Q: The target is the A-factor receptor protein from Streptomyces, and the binder is a nanobody. Both are numbered sequentially along the chains shown.
Target sequence: MVRQERAARTRRSLIRAAAETFAEVGFVPASLTVISKRAGVSNGALHFHFANKGVLAEAVEAEAAETVRRLTESARARQGDSLQAVVDATHELMAALAQDVVVRGGFGLAGDIARRAVSPLHKEWQRWVEDSLCRAESSGALARGVPWTVAARVIVAATTGFEVLGGRDASWLSRQNITRSWELLLPLLADRRDLGTLLCAGSRPPAAAPEPSLVPEPELTPAPASAPEQAWGTFGH
Starting nanobody: EVQLVESGGGVVQPGGSLRLSCVASRITLSSYQMAWYRQTPGNQRDWLATIWALNLAFYADSVKGRFTVSRDNAKNTVYLQMNSLRPEDTALYYCRDKSNDYWGQGTLVTVSS
Every structure and every binding effect discussed here is computed, not measured. The first mutant carries two substitutions, S31A in CDR1 and W52H in CDR2. What do they do?

A: In the starting design, Ser31 rests against the target's Gln176, while Trp52 packs against Glu183, Pro187, Leu195 and Cys200. The mutant is predicted to bind far more weakly, so the start remains the running best. The model finds no trustworthy placement for it, so no new contacts can be read. Both side chains shrink, which may cost packing here, but the pair cannot be separated.

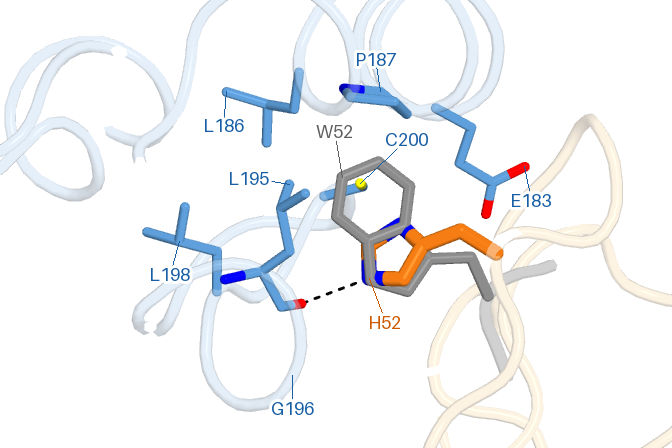
Close-up of W52H, with the old side chain gray, the new one orange and target residues, including Glu183, Pro187, Leu195 and Cys200, blue. These views use one predicted model apiece and draw its polar contacts as dashes; the text counts only contacts that most of the models share.

Q: What about Q33K, alone, in CDR1?

A: Gln33 uses its side chain to hydrogen-bond the backbone of the target's Leu198 and Cys200, and it packs on Leu199 and Cys200. The substitution is predicted to impair binding severely, and Gln33 stays. The predicted pose is too uncertain to show what Lys33 touches. A likely reason is that a positive charge sits poorly beside leucine and cysteine, where a neutral amide fits.

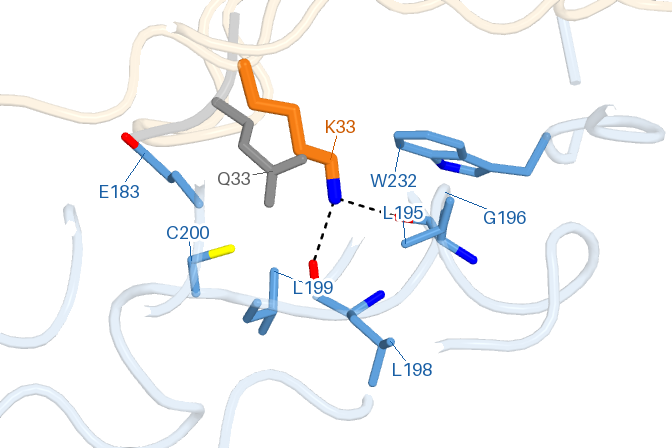
Close-up of Q33K, with target residues including Leu198, Leu199 and Cys200.

Q: Next come Y32F in CDR1 and D101N in CDR3, together.

A: Tyr32 only grazes the target's Arg175 and Gln176, and Asp101 has no lasting contact with the target. The mutant ranks worse than the running best, and neither substitution is kept. Its pose is not reliable enough to interpret, and the old contacts are too slight to explain the drop.

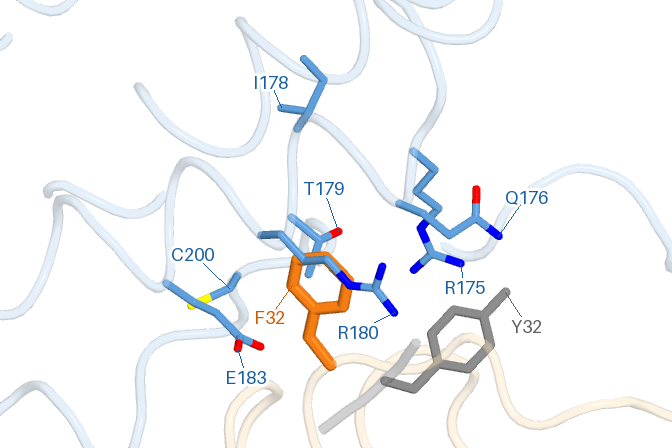
Close-up of Y32F, laid onto the earlier design's pose, with target residues including Arg175, Gln176 and Arg180.

Q: And Y32S with W52M?

A: Tyr32 has that same glancing contact, and Trp52 has its broad packing on Glu183, Pro187, Leu195 and Cys200. This mutant is inferior by the score, so the start is still the running best. Again the model commits to no clear pose. Losing two aromatic rings at once probably costs packing, though the share of each is unknown.

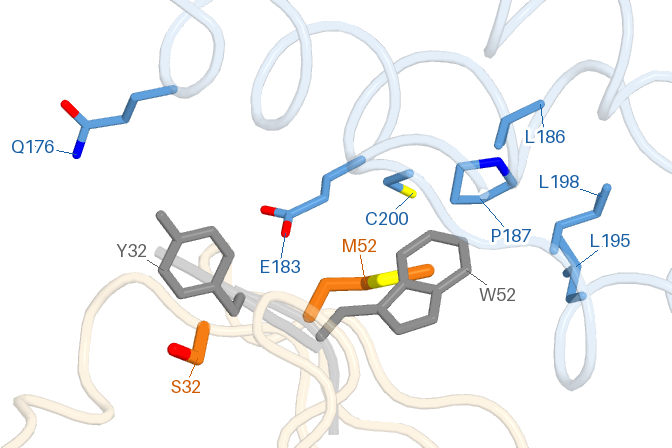
Close-up of Y32S and W52M, with target residues including Gln176, Glu183, Pro187 and Cys200.

Q: Then L54R, a single substitution in CDR2?

A: Leu54 packs on the target's Glu183 and hydrogen-bonds it through its own backbone. The mutant scores about level with the running best, so it is not carried forward. The binder adopts a different pose in which Arg54 keeps no steady contact with the target. The contacts at this position do not explain the tie.

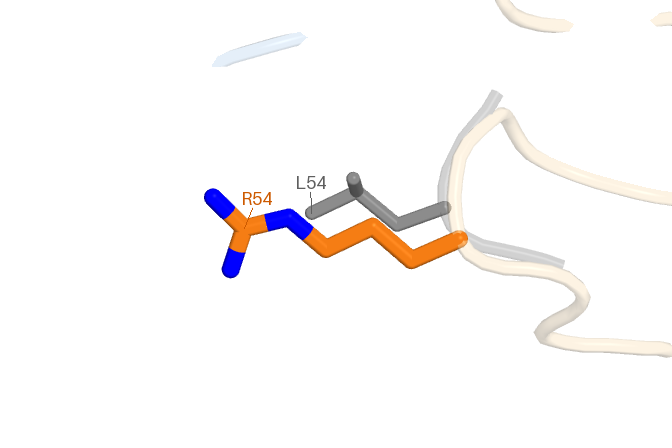
Close-up of L54R, with the old binder laid onto the new pose and no target residue near enough to draw.

Q: S30E in CDR1 and K98Q in CDR3 are tried on the starting design too.

A: Ser30 makes a backbone hydrogen bond to the target's Arg180. Lys98 hydrogen-bonds the backbone of Gly196 with its side chain and packs on Leu199. The pair is predicted to improve binding, and both substitutions enter the running best. In a different pose, Glu30 lies only loosely near Arg180, and Gln98 keeps the packing on Leu199. Opposite charges at Glu30 and Arg180 may help, but so slight a contact leaves much unexplained.

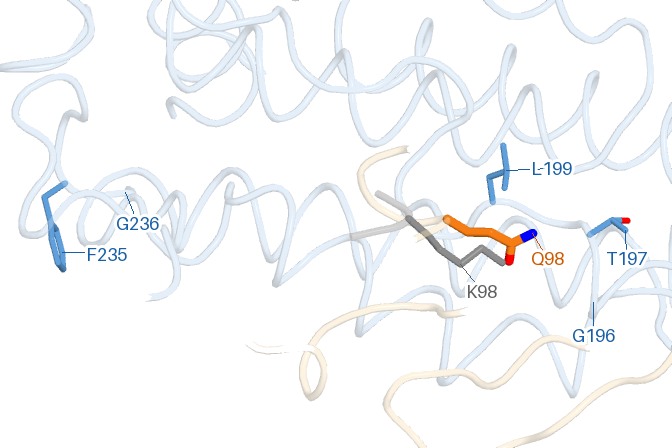
Close-up of K98Q, with target residues including Gly196, Thr197 and Leu199.

Q: On that new running best, what do T50R and F58K do, both in CDR2?

A: Thr50 hydrogen-bonds the backbone of the target's Gly196 with its side chain and packs against it, while Phe58 packs on Leu195 and Gly196. The mutant is predicted to destabilize the complex strongly, and it is dropped. No dependable pose emerges. Swapping a small polar residue and an aromatic one for two long, charged chains probably suits this compact, partly greasy patch badly, but the two effects are not isolated.

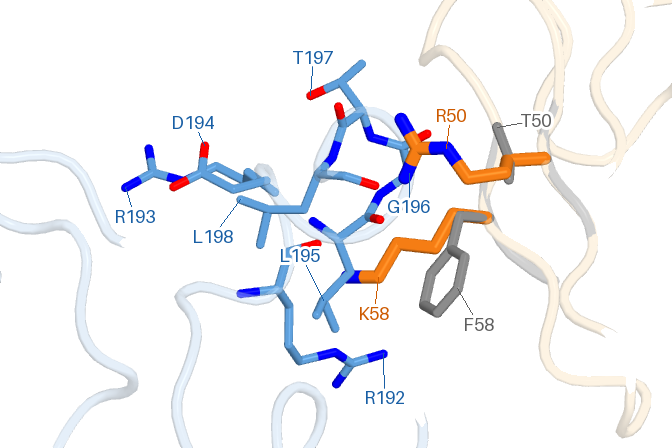
Close-up of T50R and F58K, laid onto the earlier design's pose, with target residues including Leu195, Gly196 and Thr197.

Q: Now R26M in CDR1 with Q98M in CDR3?

A: Arg26 has no steady contact with the target, and Gln98 packs on Leu199. This mutant is superior by the score and becomes the running best, with both substitutions. The pose shifts: Met26 still touches nothing steadily, while Met98 packs on both Thr197 and Leu199. An oily side chain probably suits Leu199, though the gain belongs to the pair.

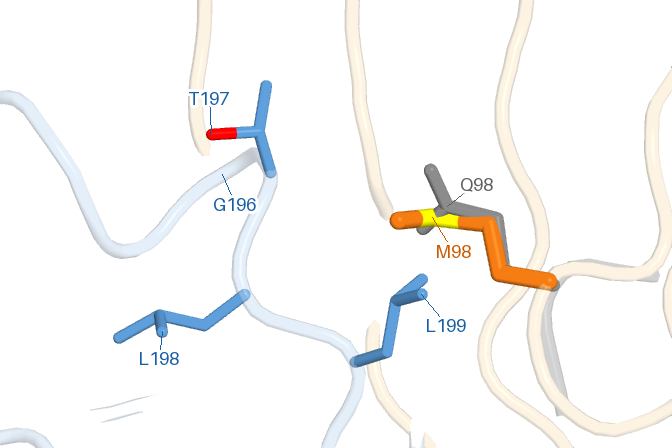
Close-up of Q98M, with target residues Gly196, Thr197, Leu198 and Leu199.

Q: How do S31T and T50N fare?

A: In the running best, Ser31 hydrogen-bonds the target's Gln176, and Thr50 bonds and packs on Gly196 as before. The mutant ranks worse and is set aside. Thr31 loses its steady contact, whereas Asn50 hydrogen-bonds the backbone of both Leu195 and Gly196. Leu54 gains packing on Leu184, but Trp47, in the framework, loses Thr197 and Phe58 loses Gly196. Those losses plausibly outweigh the gains.

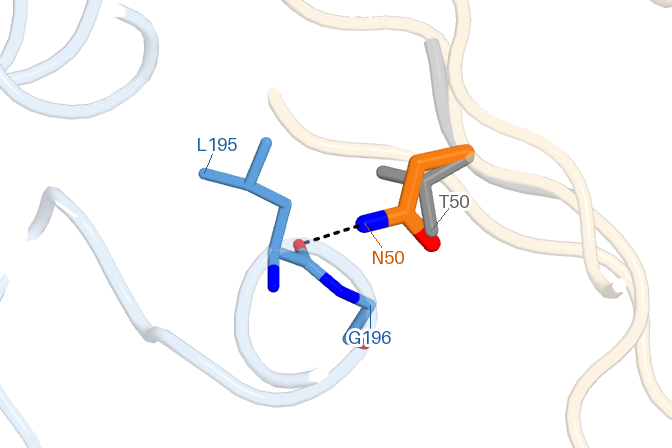
Close-up of T50N, with the old binder laid onto the new pose and target residues Leu195 and Gly196.

Q: Does L54R behave differently on this running best?

A: Leu54 again packs on the target's Glu183 and bonds to it through its backbone. This time the substitution is predicted to weaken binding, and Leu54 stays. The pose shifts, Arg54 merely brushes Leu184, and Trp52 gains a side-chain hydrogen bond to the backbone of Leu195. Arginine's charge could in principle attract Glu183, but no such contact forms, and leucine's packing is lost.

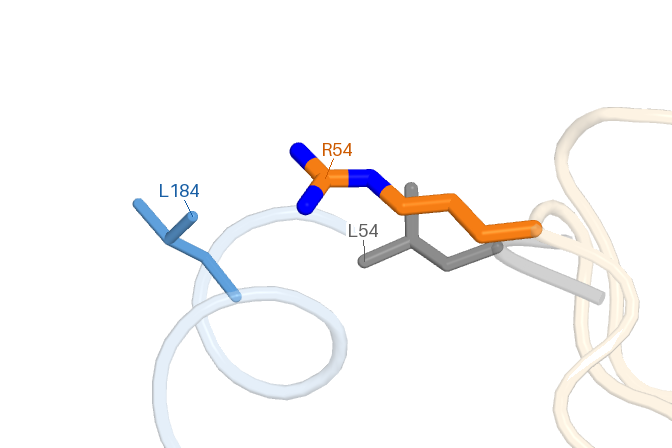
Close-up of L54R, with the old binder laid onto the new pose and target residue Leu184.

Q: M26R returns that position to arginine, and W52H comes with it. What happens?

A: Met26 touches nothing steadily, and Trp52 packs on the target's Glu183, Pro187, Leu195 and Cys200. The mutant is predicted to bind more tightly, so Arg26 and His52 join the running best. Arg26 is also without steady contact. In a shifted pose, His52 packs on Glu183 and hydrogen-bonds its backbone; Leu54 gains Leu184, and Phe58 loses Gly196. Histidine's ability to pack and bond may help. W52H fell far behind when paired with S31A in the starting design, so its value may depend on its surroundings.

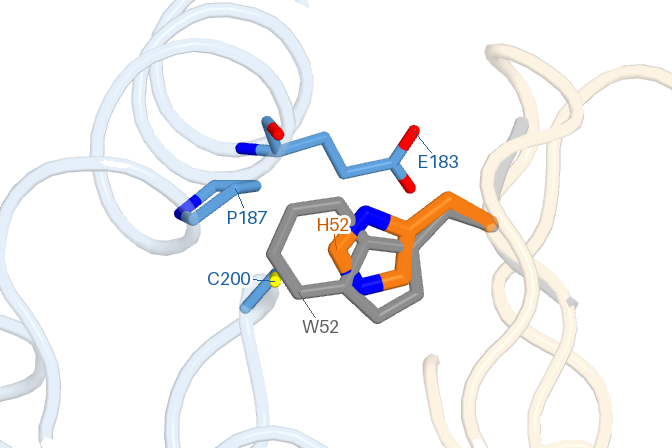
Close-up of W52H, with the old binder laid onto the new pose and target residues Glu183, Pro187 and Cys200.

Q: What of F58I in CDR2 plus N100Y in CDR3?

A: Phe58 now packs on the target's Pro187 and Leu195, and Asn100 hydrogen-bonds Arg175. The mutant ranks far worse, and the running best is unchanged. Ile58 packs on Leu195 and Gly196, and Tyr100 on Arg175 and Pro210. Gln33 gains a backbone hydrogen bond to Glu183, but His52 loses both its contacts there and Leu54 its backbone bond. The broken polar contacts at Glu183 and Arg175 are a likely cause, without showing which substitution matters more.

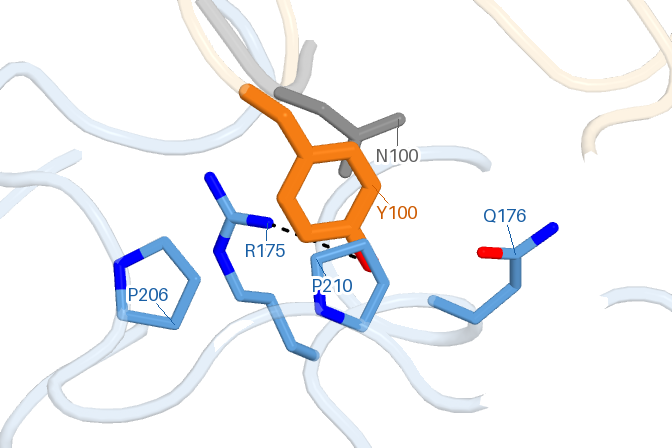
Close-up of N100Y, with the old binder laid onto the new pose and target residues Arg175, Gln176, Pro206 and Pro210.

Q: And L56N, alone, in CDR2?

A: Leu56 makes only slight contact with the target's Glu183 and Pro187. The substitution is predicted to stabilize the complex, and Asn56 is carried forward. Its side chain hydrogen-bonds the backbone of Glu183. The pose shifts, so His52 gives up its own bond there but packs on Cys200, and Phe58 regains Gly196. A polar amide probably uses this spot better than leucine does.

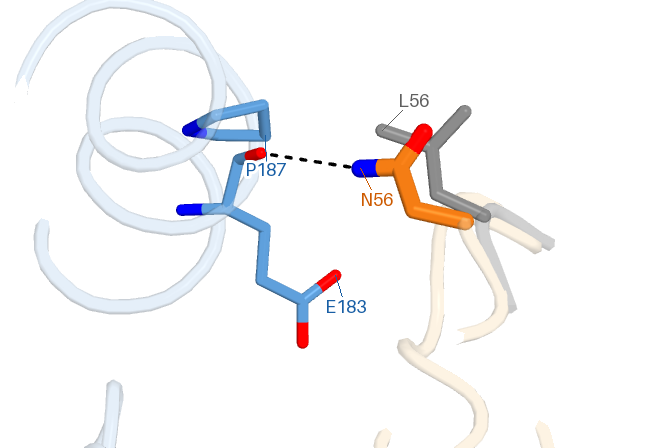
Close-up of L56N, with target residues Glu183 and Pro187.

Q: H52F and N56L are then made together on that running best.

A: His52 packs on the target's Glu183 and Cys200, and Asn56 bonds the backbone of Glu183. The pair is predicted to impair binding greatly, and it is rejected. Phe52 packs on Glu183, Pro187 and Cys200, yet Leu56 is back to a faint touch. Phe58 trades Gly196 for Pro187, and Gln33 loses its packing on Cys200. Extra greasy contact apparently does not replace the lost polar one, though the two changes are not separated.

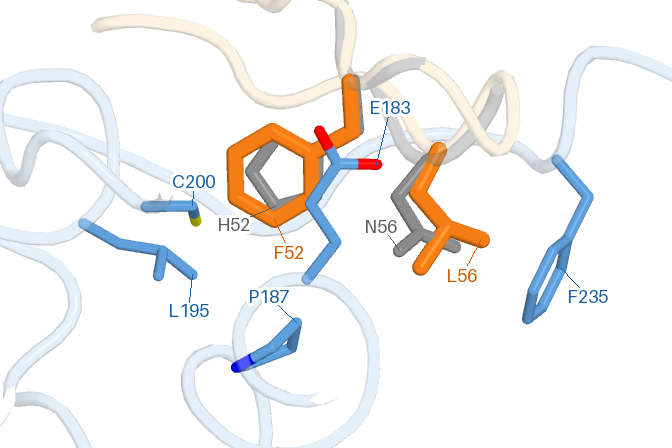
Close-up of H52F and N56L, with the old binder laid onto the new pose and target residues including Glu183, Pro187 and Cys200.

Q: Which design comes out best overall?

A: The mutant that added L56N. It differs from the start by S30E, W52H, L56N and K98M, and is predicted to bind far more tightly than the start.
Best design: EVQLVESGGGVVQPGGSLRLSCVASRITLESYQMAWYRQTPGNQRDWLATIHALNNAFYADSVKGRFTVSRDNAKNTVYLQMNSLRPEDTALYYCRDMSNDYWGQGTLVTVSS

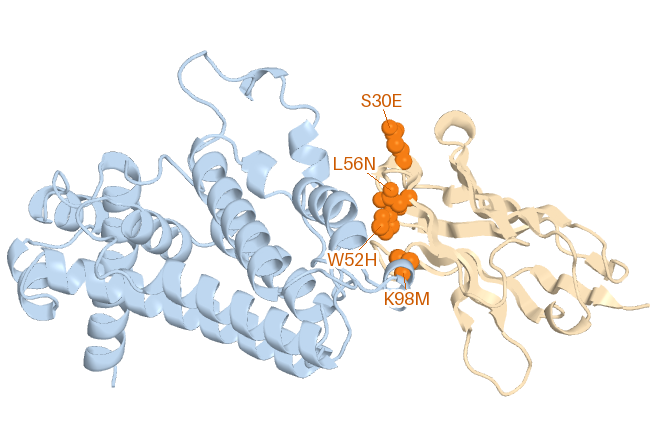
The whole final complex, with the target pale blue, the binder pale orange and the side chains that differ from the start shown as orange spheres.

Q: So what does this target want from a binder?

A: The predictions favor small or neutral polar side chains that reach the target's backbone: Gln33 at Leu198 and Cys200, Thr50 at Gly196, and Asn56 at Glu183. Only Gln33 and Asn56 are supported by substitutions tested alone. Asn100 bonds Arg175, and Ser99 adds a backbone bond to it. Greasy side chains suit the neighboring surface: Leu54 by Glu183 and Leu184, Phe58 by Leu195 and Gly196, and Met98 by Thr197 and Leu199. His52 does well in the final setting, though its record is mixed.

The predictions advise against lysine at 33, and arginine at 54 never helps. They also disfavor charged chains at 50 and 58 together, and every pair that alters Ser31 or Tyr32, although those pairs leave the blame shared.